# A nanobody against a viral helix-turn-helix protein

The binder covered two helical stretches of its target, one rich in charged residues near the N-terminus and one near the C-terminus, along with the loop that follows the latter. The target was a putative DNA-binding, helix-turn-helix domain protein from a viral metagenome, and the binder was a nanobody (VHH). All structures and outcomes here are computed predictions, and none comes from an assay.

Target sequence: MKRRNDMDVCADILRTVKEKGGAKKTHLVYGANLNFKMVNRYMKRLLIAGLVVHEAGHGSRDRGLYNITEEGETYLKRYMDATDMLGPMVEVSA

Starting nanobody: QVQLVESGGGLVQTGDSLRLSCAASGRTDNIYAMGWFRQAPGKERELVAAINRSGKKTYYADFAKGRFTISRDNAKNMLYLRMSSLKPEDTAVYYCAAAFFNRNVLNREDYDYWGQGTQVTVSS

Structure prediction before any mutation:
């Protein structure tokens, strides 16, 4: 697989967060195929953009979860609609 | 989580037609693309056909063009492969697969969910 661009990575994260119904950073490592350094970088961007929100946990041992926002859902829908218009991606080796 | 279950395989004669079905369940709204792969003994798993999320656009491997048709019914969460003019070289286990994102459909590593496979055997 070719290296994902930023829009692809953001979509992968948002989809993972939505699928989990709320996600921890460890879920994003596996779900979006990222290391923790990349998770931290992209989550900062998504939080600033308002596409995710961090909902604090209850008590000292509950770190809370990242949830998709209404704007994050809109981003994901538009991303999926755009990729759908191109059809199945086929890349023959160069 | 998505679960895929294939059906419709069997033993047929050269020239016959056969329709494979794949029932998808779980969070199927997370699927961007689906495909049919096949694997003959001693060979690598290869793409037969792929279809986008809406079902409006398709891709076919060269060996499948003109003989096979991929389709999906999103209301029923079904994926289909209609195979016609079957040849002995079409003998393989056929797999239904689904991807989270519309990645390069030729790469089996980019598919996140797989069915168990259904055997198609075409005798001469």
């Amino acid at each position: 697989m070719k290296r994902r661009n930023d829009m692809d990575v953001c979509a992968d994260i948002l989809r993972t967060v939505k699928e989990k119904g709320g996600a921890k950073k460890t879920h994003l490592v596996y779900g979006a195929n990222l290391n923790f350094k990349m998770v931290n970088r992209y989550m900062k961007r998504l939080l600033i953009a308002g596409l995710v929100v961090h909902e604090a946990g209850h008590g000292s041992r509950d770190r809370g979860l990242y949830n998709i926002t209404e704007e994050g859902e809109t981003y994901l829908k538009r991303y999926m609609d755009a990729t759908d218009m191109l059809g199945p991606m086929v890349e023959v080796s160069a | 989580q998505v679960q895929l279950v294939e059906s419709g395989g069997g033993l047929v004669q050269t020239g016959d037609s056969l329709r494979l079905s794949c029932a998808a369940s779980g969070r199927t709204d997370n699927i961007y693309a689906m495909g049919w792969f096949r694997q003959a003994p001693g060979k690598e798993r290869e793409l037969v056909a792929a279809i986008n999320r809406s079902g409006k656009k398709t891709y076919y491997a060269d060996f499948a063009k003109g003989r096979f048709t991929i389709s999906r019914d999103n209301a029923k969460n079904m994926l289909y492969l209609r195979m016609s003019s079957l040849k002995p070289e079409d003998t393989a286990v056929y797999y239904c697969a689904a991807a989270f994102f519309n990645r390069n459909v030729l790469n089996r590593e980019d598919y996140d969910y797989w069915g168990q496979g259904t055997q198609v055997t075409v005798s001469s």

Residues are numbered sequentially along each chain, without an antibody numbering scheme. Every replacement was in the nanobody. Each mutant was built on and compared with the template, meaning the best design up to that point.

## CDR3 and the target's C-terminal loop

The first mutant carried N102→R in CDR3, where the asparagine only grazed the target's T83 and M89. The result was a predicted gain, and this mutant became the template. The arginine packed against both residues and formed a salt bridge with the target's D8, although the binder's R27 lost a hydrogen bond to the target's E19 backbone. A longer, positive side chain probably suited a spot with both nonpolar surface and an acid within reach.

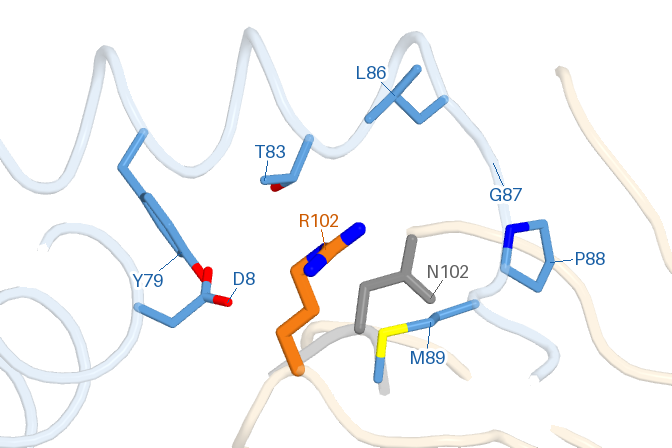
N102→R near the target's D8, T83 and M89, with the old side chain in gray, the new one in orange and target residues in blue. Each close-up shows one of several predicted models, with close polar atoms joined by dashes; the text follows the consensus of the predictions, so the two can differ.

F100→I was then paired with N104→P, both in CDR3. F100 had lain against the target's R15 and E19, and N104 against its V90 and E91. Predicted affinity was lower. I100 kept a backbone hydrogen bond to R15 but packed only on E19, while P104 shifted to the target's M89. The binder's R103 also lost its salt bridge to the target's D12, a possible cost that could not be assigned to either replacement.

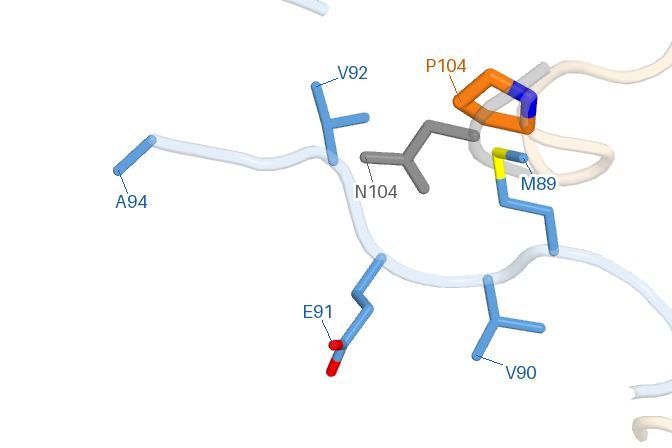
N104→P beside the target's M89, V90 and E91.

Another mutant combined N104→P with R53→G in CDR2. R53 had packed on the target's M80, formed a salt bridge with D81 and hydrogen-bonded through its backbone to D84. This mutant ranked far lower, and no reliable binding pose emerged. Both replacements change how freely a loop backbone can bend, but their effects could not be separated.

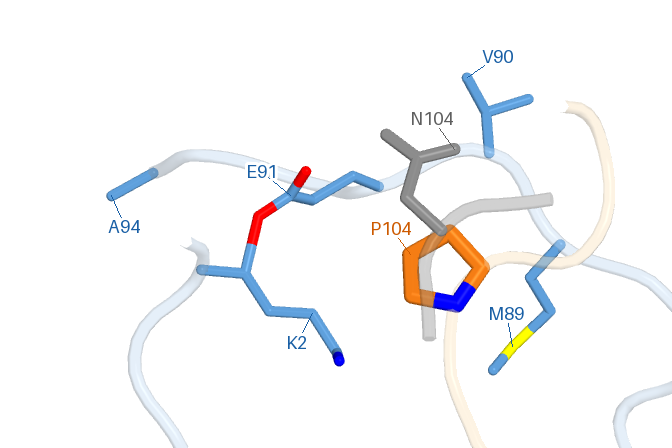
N104→P with the target's K2, M89, V90 and E91.

N104→P was next joined by T58→A, at a CDR2 position that just brushed the target's P88. The pair was predicted to destabilize the complex. A58 stayed marginal, and P104 packed on the target's M89 and E91. In the binder, R102 lost contact with M89 and R103 again lost its bridge to D12, suggesting that the proline had disturbed its neighbors in this setting.

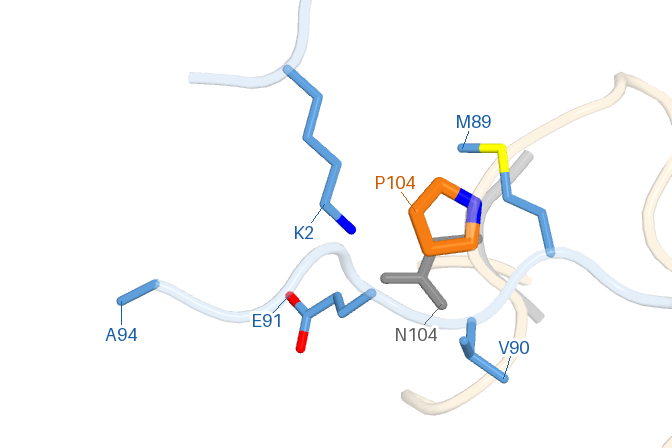
N104→P near the target's M89, V90, E91 and A94.

R103→T and N104→M changed adjacent CDR3 residues. R103 had paired with the target's D12 while lying near the like-charged R4, and N104 had rested on V90 and E91. A large predicted loss followed, with no dependable pose. Threonine cannot form the salt bridge, which may have mattered, though the methionine could also have been responsible.

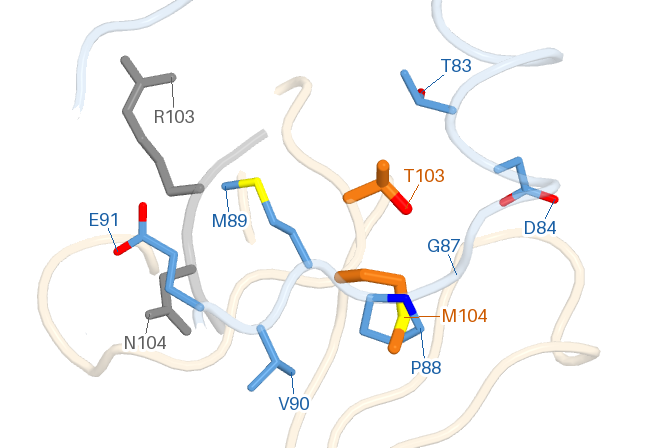
R103→T and N104→M overlaid on the template's pose, near the target's P88, M89, V90 and E91.

## CDR2, CDR1 and the target's helices

In CDR2, K57→R was combined with Y59→S. The lysine had hydrogen-bonded to the backbone of the target's M85 and touched G87, while the tyrosine covered V90. Predicted affinity was much lower, and the complex could not be modelled with confidence. Arginine preserves the charge whereas serine removes a whole ring, so lost packing was a plausible but unproven cause.

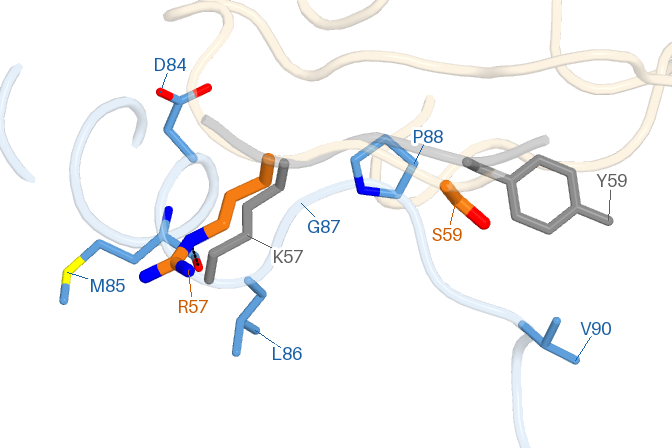
K57→R and Y59→S beside the target's M85, G87, P88 and V90.

Y32→I altered a CDR1 tyrosine that hydrogen-bonded to the backbone of the target's M89. The mutant ranked far lower. Isoleucine packed on the target's M80, and the binder's N104 lost contact with V90. The shorter, branched side chain apparently could not substitute for the reach and polar tip of tyrosine.

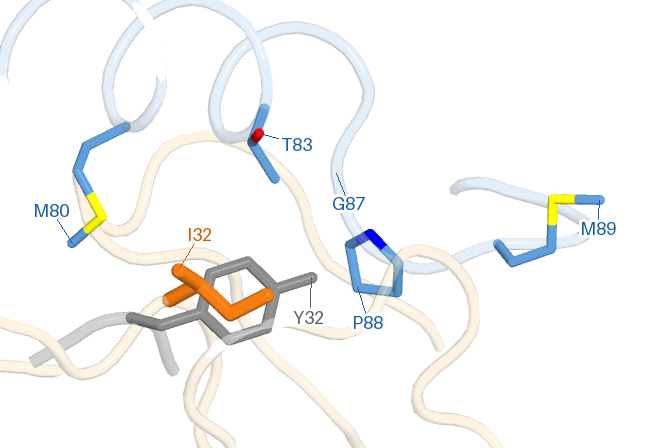
Y32→I among the target's M80, T83 and M89.

N30→D in CDR1 was tested with F100→I. Both original residues had made backbone hydrogen bonds to the target's R15, and F100 also packed on R15 and E19. The pair was predicted to stabilize the complex and was carried forward in the template. D30 formed salt bridges with the target's R15 and K18, despite sitting near the acidic E19. I100 retained the phenylalanine's contacts, and the binder's R27 gained a hydrogen bond to the K18 backbone. Charge pairing was the likeliest explanation, although neither replacement was tested alone.

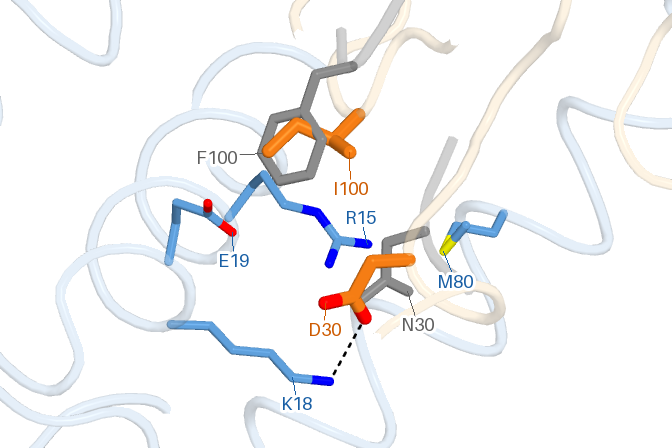
N30→D and F100→I by the target's R15, K18 and E19.

## The tip and flanks of CDR3

N104→P was then made by itself. In this template the asparagine packed on the target's V90 and E91 and hydrogen-bonded to the E91 backbone. It gave a large predicted loss and no trustworthy pose. Proline has no hydrogen-bond donor and restricts the backbone, which the loop seemingly could not accommodate with the neighbors it then had.

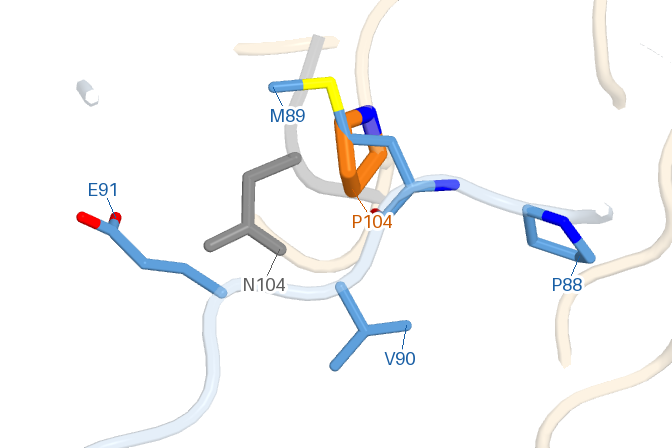
N104→P superimposed on the template's pose, alongside the target's P88, M89, V90 and E91.

F101→K and Y113→L replaced aromatic residues in CDR3. F101 had rested on the target's D12 and R15, and Y113 had hydrogen-bonded to E19. This mutant ranked far lower, with its placement on the target left uncertain. Lysine might have been repelled by R15, and leucine lacks the tyrosine hydroxyl, so either could have contributed.

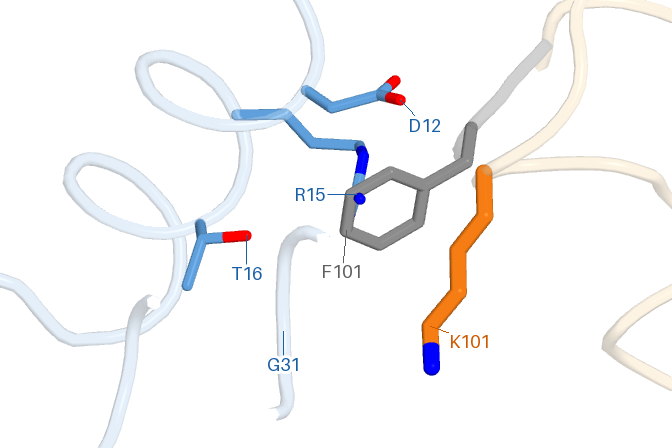
F101→K near the target's D12, R15 and T16.

T58→V came with L106→R. T58 had scarcely met the target's P88, whereas L106, in CDR3, packed on V90. The combination was predicted to destabilize the complex severely, and no convincing pose was found. A long, charged side chain beside the nonpolar V90 was the more obvious suspect, but it was not isolated.

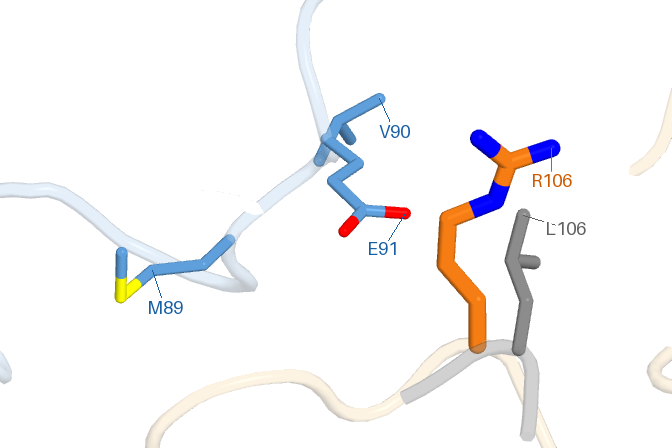
L106→R next to the target's M89, V90 and E91.

Y113→L was also examined alone, at the tyrosine that hydrogen-bonded to the target's E19. Predicted affinity was much lower, again without a reliable pose. Leucine cannot donate that bond, and the ring may also have supported the base of CDR3. This replacement was enough to account for the earlier loss with F101→K, leaving the lysine's own effect unknown.

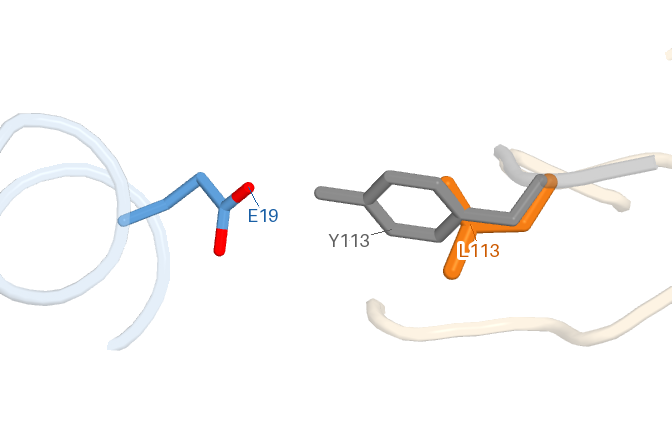
Y113→L placed on the template's pose, opposite the target's E19.

N104→P returned together with L106→T. Both original residues had packed on the target's V90, and N104 had also touched and hydrogen-bonded to E91. This mutant ranked higher and became the template. P104 packed on the target's M89 and E91, T106 made no lasting target contact, and the binder's Y59 gained packing on P88. Since proline alone had brought a large predicted loss on the same template, its effect depended on position 106. The smaller threonine may have let the loop settle around it, though L106→T was never tested alone.

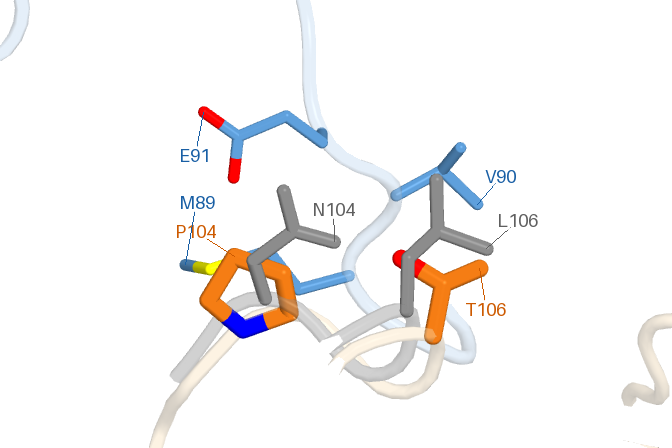
N104→P and L106→T along the target's M89, V90 and E91.

## Around the target's M80, R15 and P88

R53→G was paired with D112→N. R53 had packed on the target's M80 and made a backbone hydrogen bond to D84, while D112, in CDR3, had no consistent target contact. Predicted affinity was about the same, so the template was kept. Glycine preserved the bond to D84, N112 stayed out of contact, and the binder's K57 gained packing on M85. The backbone at position 53 therefore seemed more important than the side chain in this template.

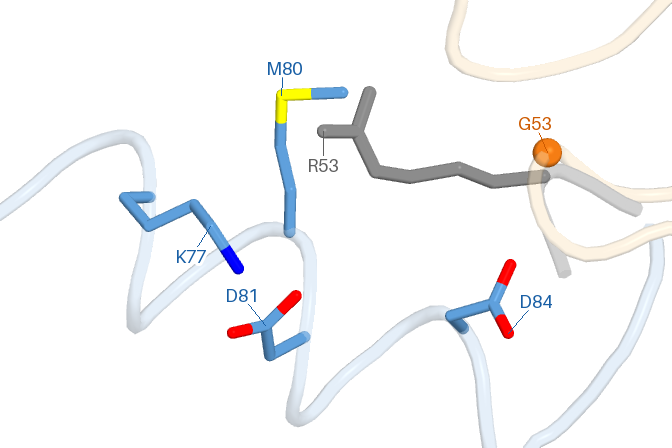
R53→G near the target's M80, D81 and D84.

Y32→I was repeated on this template, where the tyrosine packed on the target's Y79 and M80. The predicted loss was large. Isoleucine reached only M80, and the binder's R103 lost its salt bridge with D12. Tyrosine had now been favored with different sets of contacts, which suggested that its ring helped seat the binder.

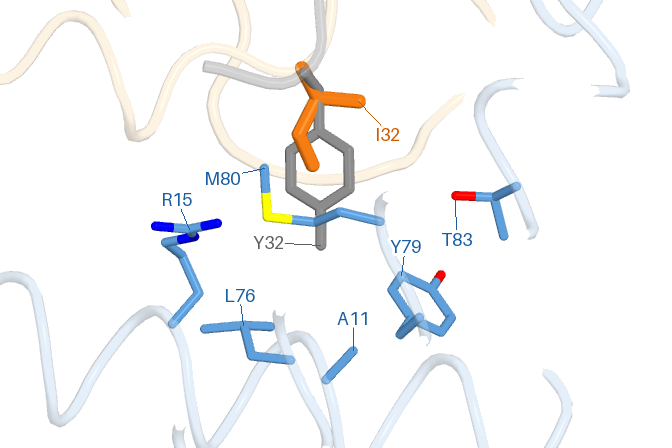
Y32→I beside the target's L76, Y79 and M80.

I100→V and P104→G trimmed residues that packed on the target's R15 and E19, and on its M89 and E91, respectively. The mutant ranked lower. Valine kept the isoleucine's contacts, but glycine only skimmed M89, and the binder's F101 and R103 both lost their contacts with D12. A looser CDR3 was a plausible cause, although valine could not be excluded.

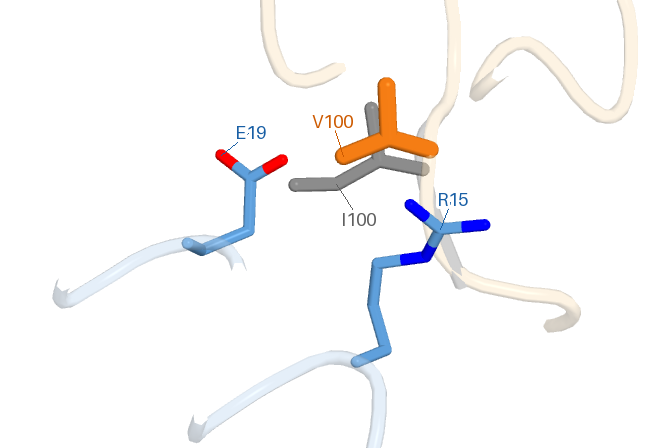
I100→V against the target's R15 and E19.

T58→A was made alone, where threonine lightly touched the target's P88. The ranking was essentially unchanged, and the template stayed. Alanine made the same faint contact, suggesting that this side chain contributed little.

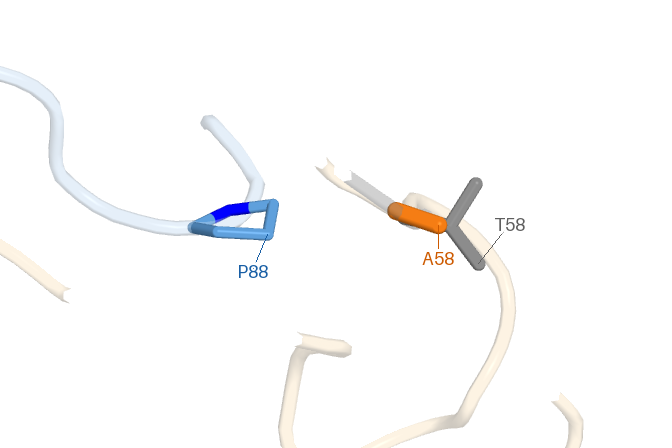
T58→A near the target's P88.

Y32→I was combined with T58→A, changing the ring that lay on the target's Y79 and M80 and the threonine bordering P88. Predicted affinity was far lower. I32 again packed only on M80, and A58 remained peripheral. The single mutants pointed to Y32→I as the cause.

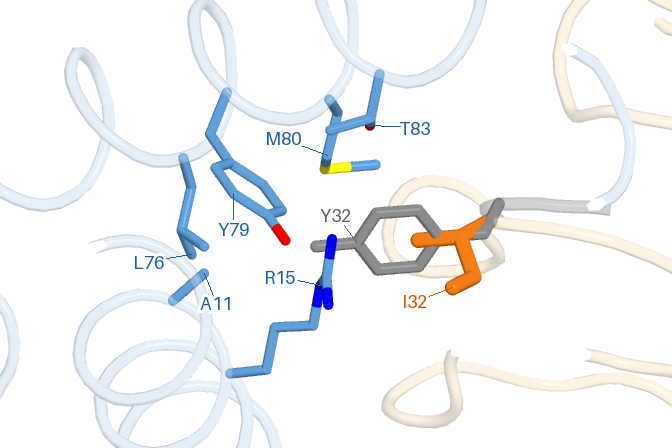
Y32→I with the target's R15, Y79, M80 and T83.

T58→K put a long, positive side chain in place of the threonine grazing the target's P88. There was no appreciable predicted gain or loss, and it was not adopted. Lysine hardly touched P88 either, consistent with a position at the edge of the interface.

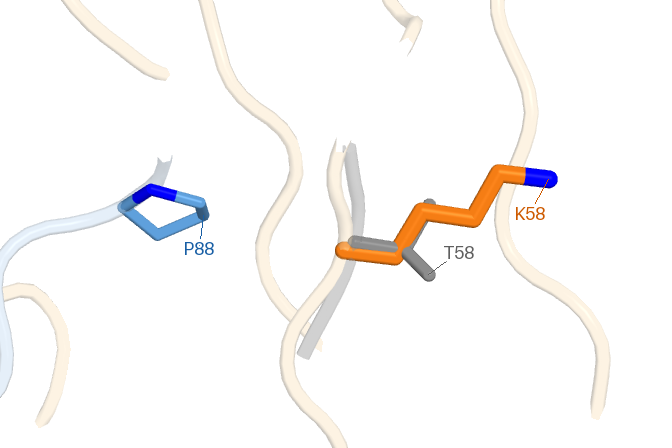
T58→K adjacent to the target's P88.

## What the predictions favor on this target

The best design carried N30→D, F100→I, N102→R, N104→P and L106→T. It ranked far higher than the starting nanobody, and its interface was predicted with confidence.

Final nanobody: QVQLVESGGGLVQTGDSLRLSCAASGRTDDIYAMGWFRQAPGKERELVAAINRSGKKTYYADFAKGRFTISRDNAKNMLYLRMSSLKPEDTAVYYCAAAIFRRPVTNREDYDYWGQGTQVTVSS

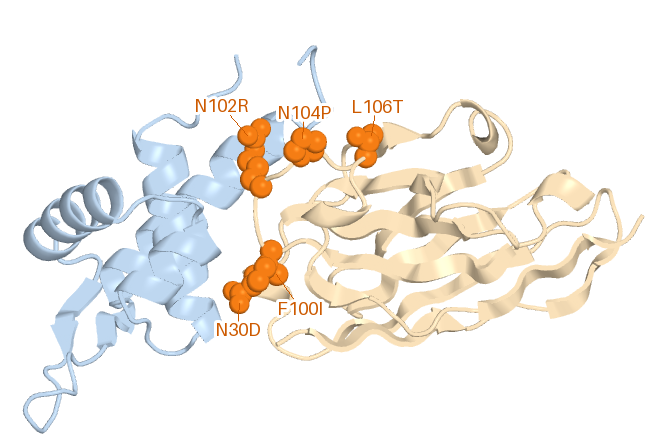
The final complex, with the target in pale blue, the binder in pale orange and side chains that differ from the start as orange spheres.

On the target's N-terminal helix, the predictions favored complementary charges backed by packing. The binder offered an acid at 30 for R15 and K18, arginine at 103 for D12, and tyrosine at 113 for E19. Its nonpolar I100 and F101 lay against R15.

On the C-terminal helix, the predictions favored tyrosine at binder position 32, over the target's Y79 and M80. Arginine was preferred to asparagine at 102, where it ended up packing on Y79, T83 and M89 without its early bridge to D8. The binder's N52, S54 and the backbone of 53 hydrogen-bonded to the target's D84, though 52 and 54 were never varied.

Along the target's loop, the binder's Y59 covered P88 and V90, and V105 paired with M89 backbone to backbone. Proline at 104 was favored only alongside threonine at 106, while position 58 tolerated alanine or lysine. The predictions argued against isoleucine at 32, leucine at 113, proline at 104 with leucine still at 106, and CDR3 changes that cost the salt bridge to the target's D12.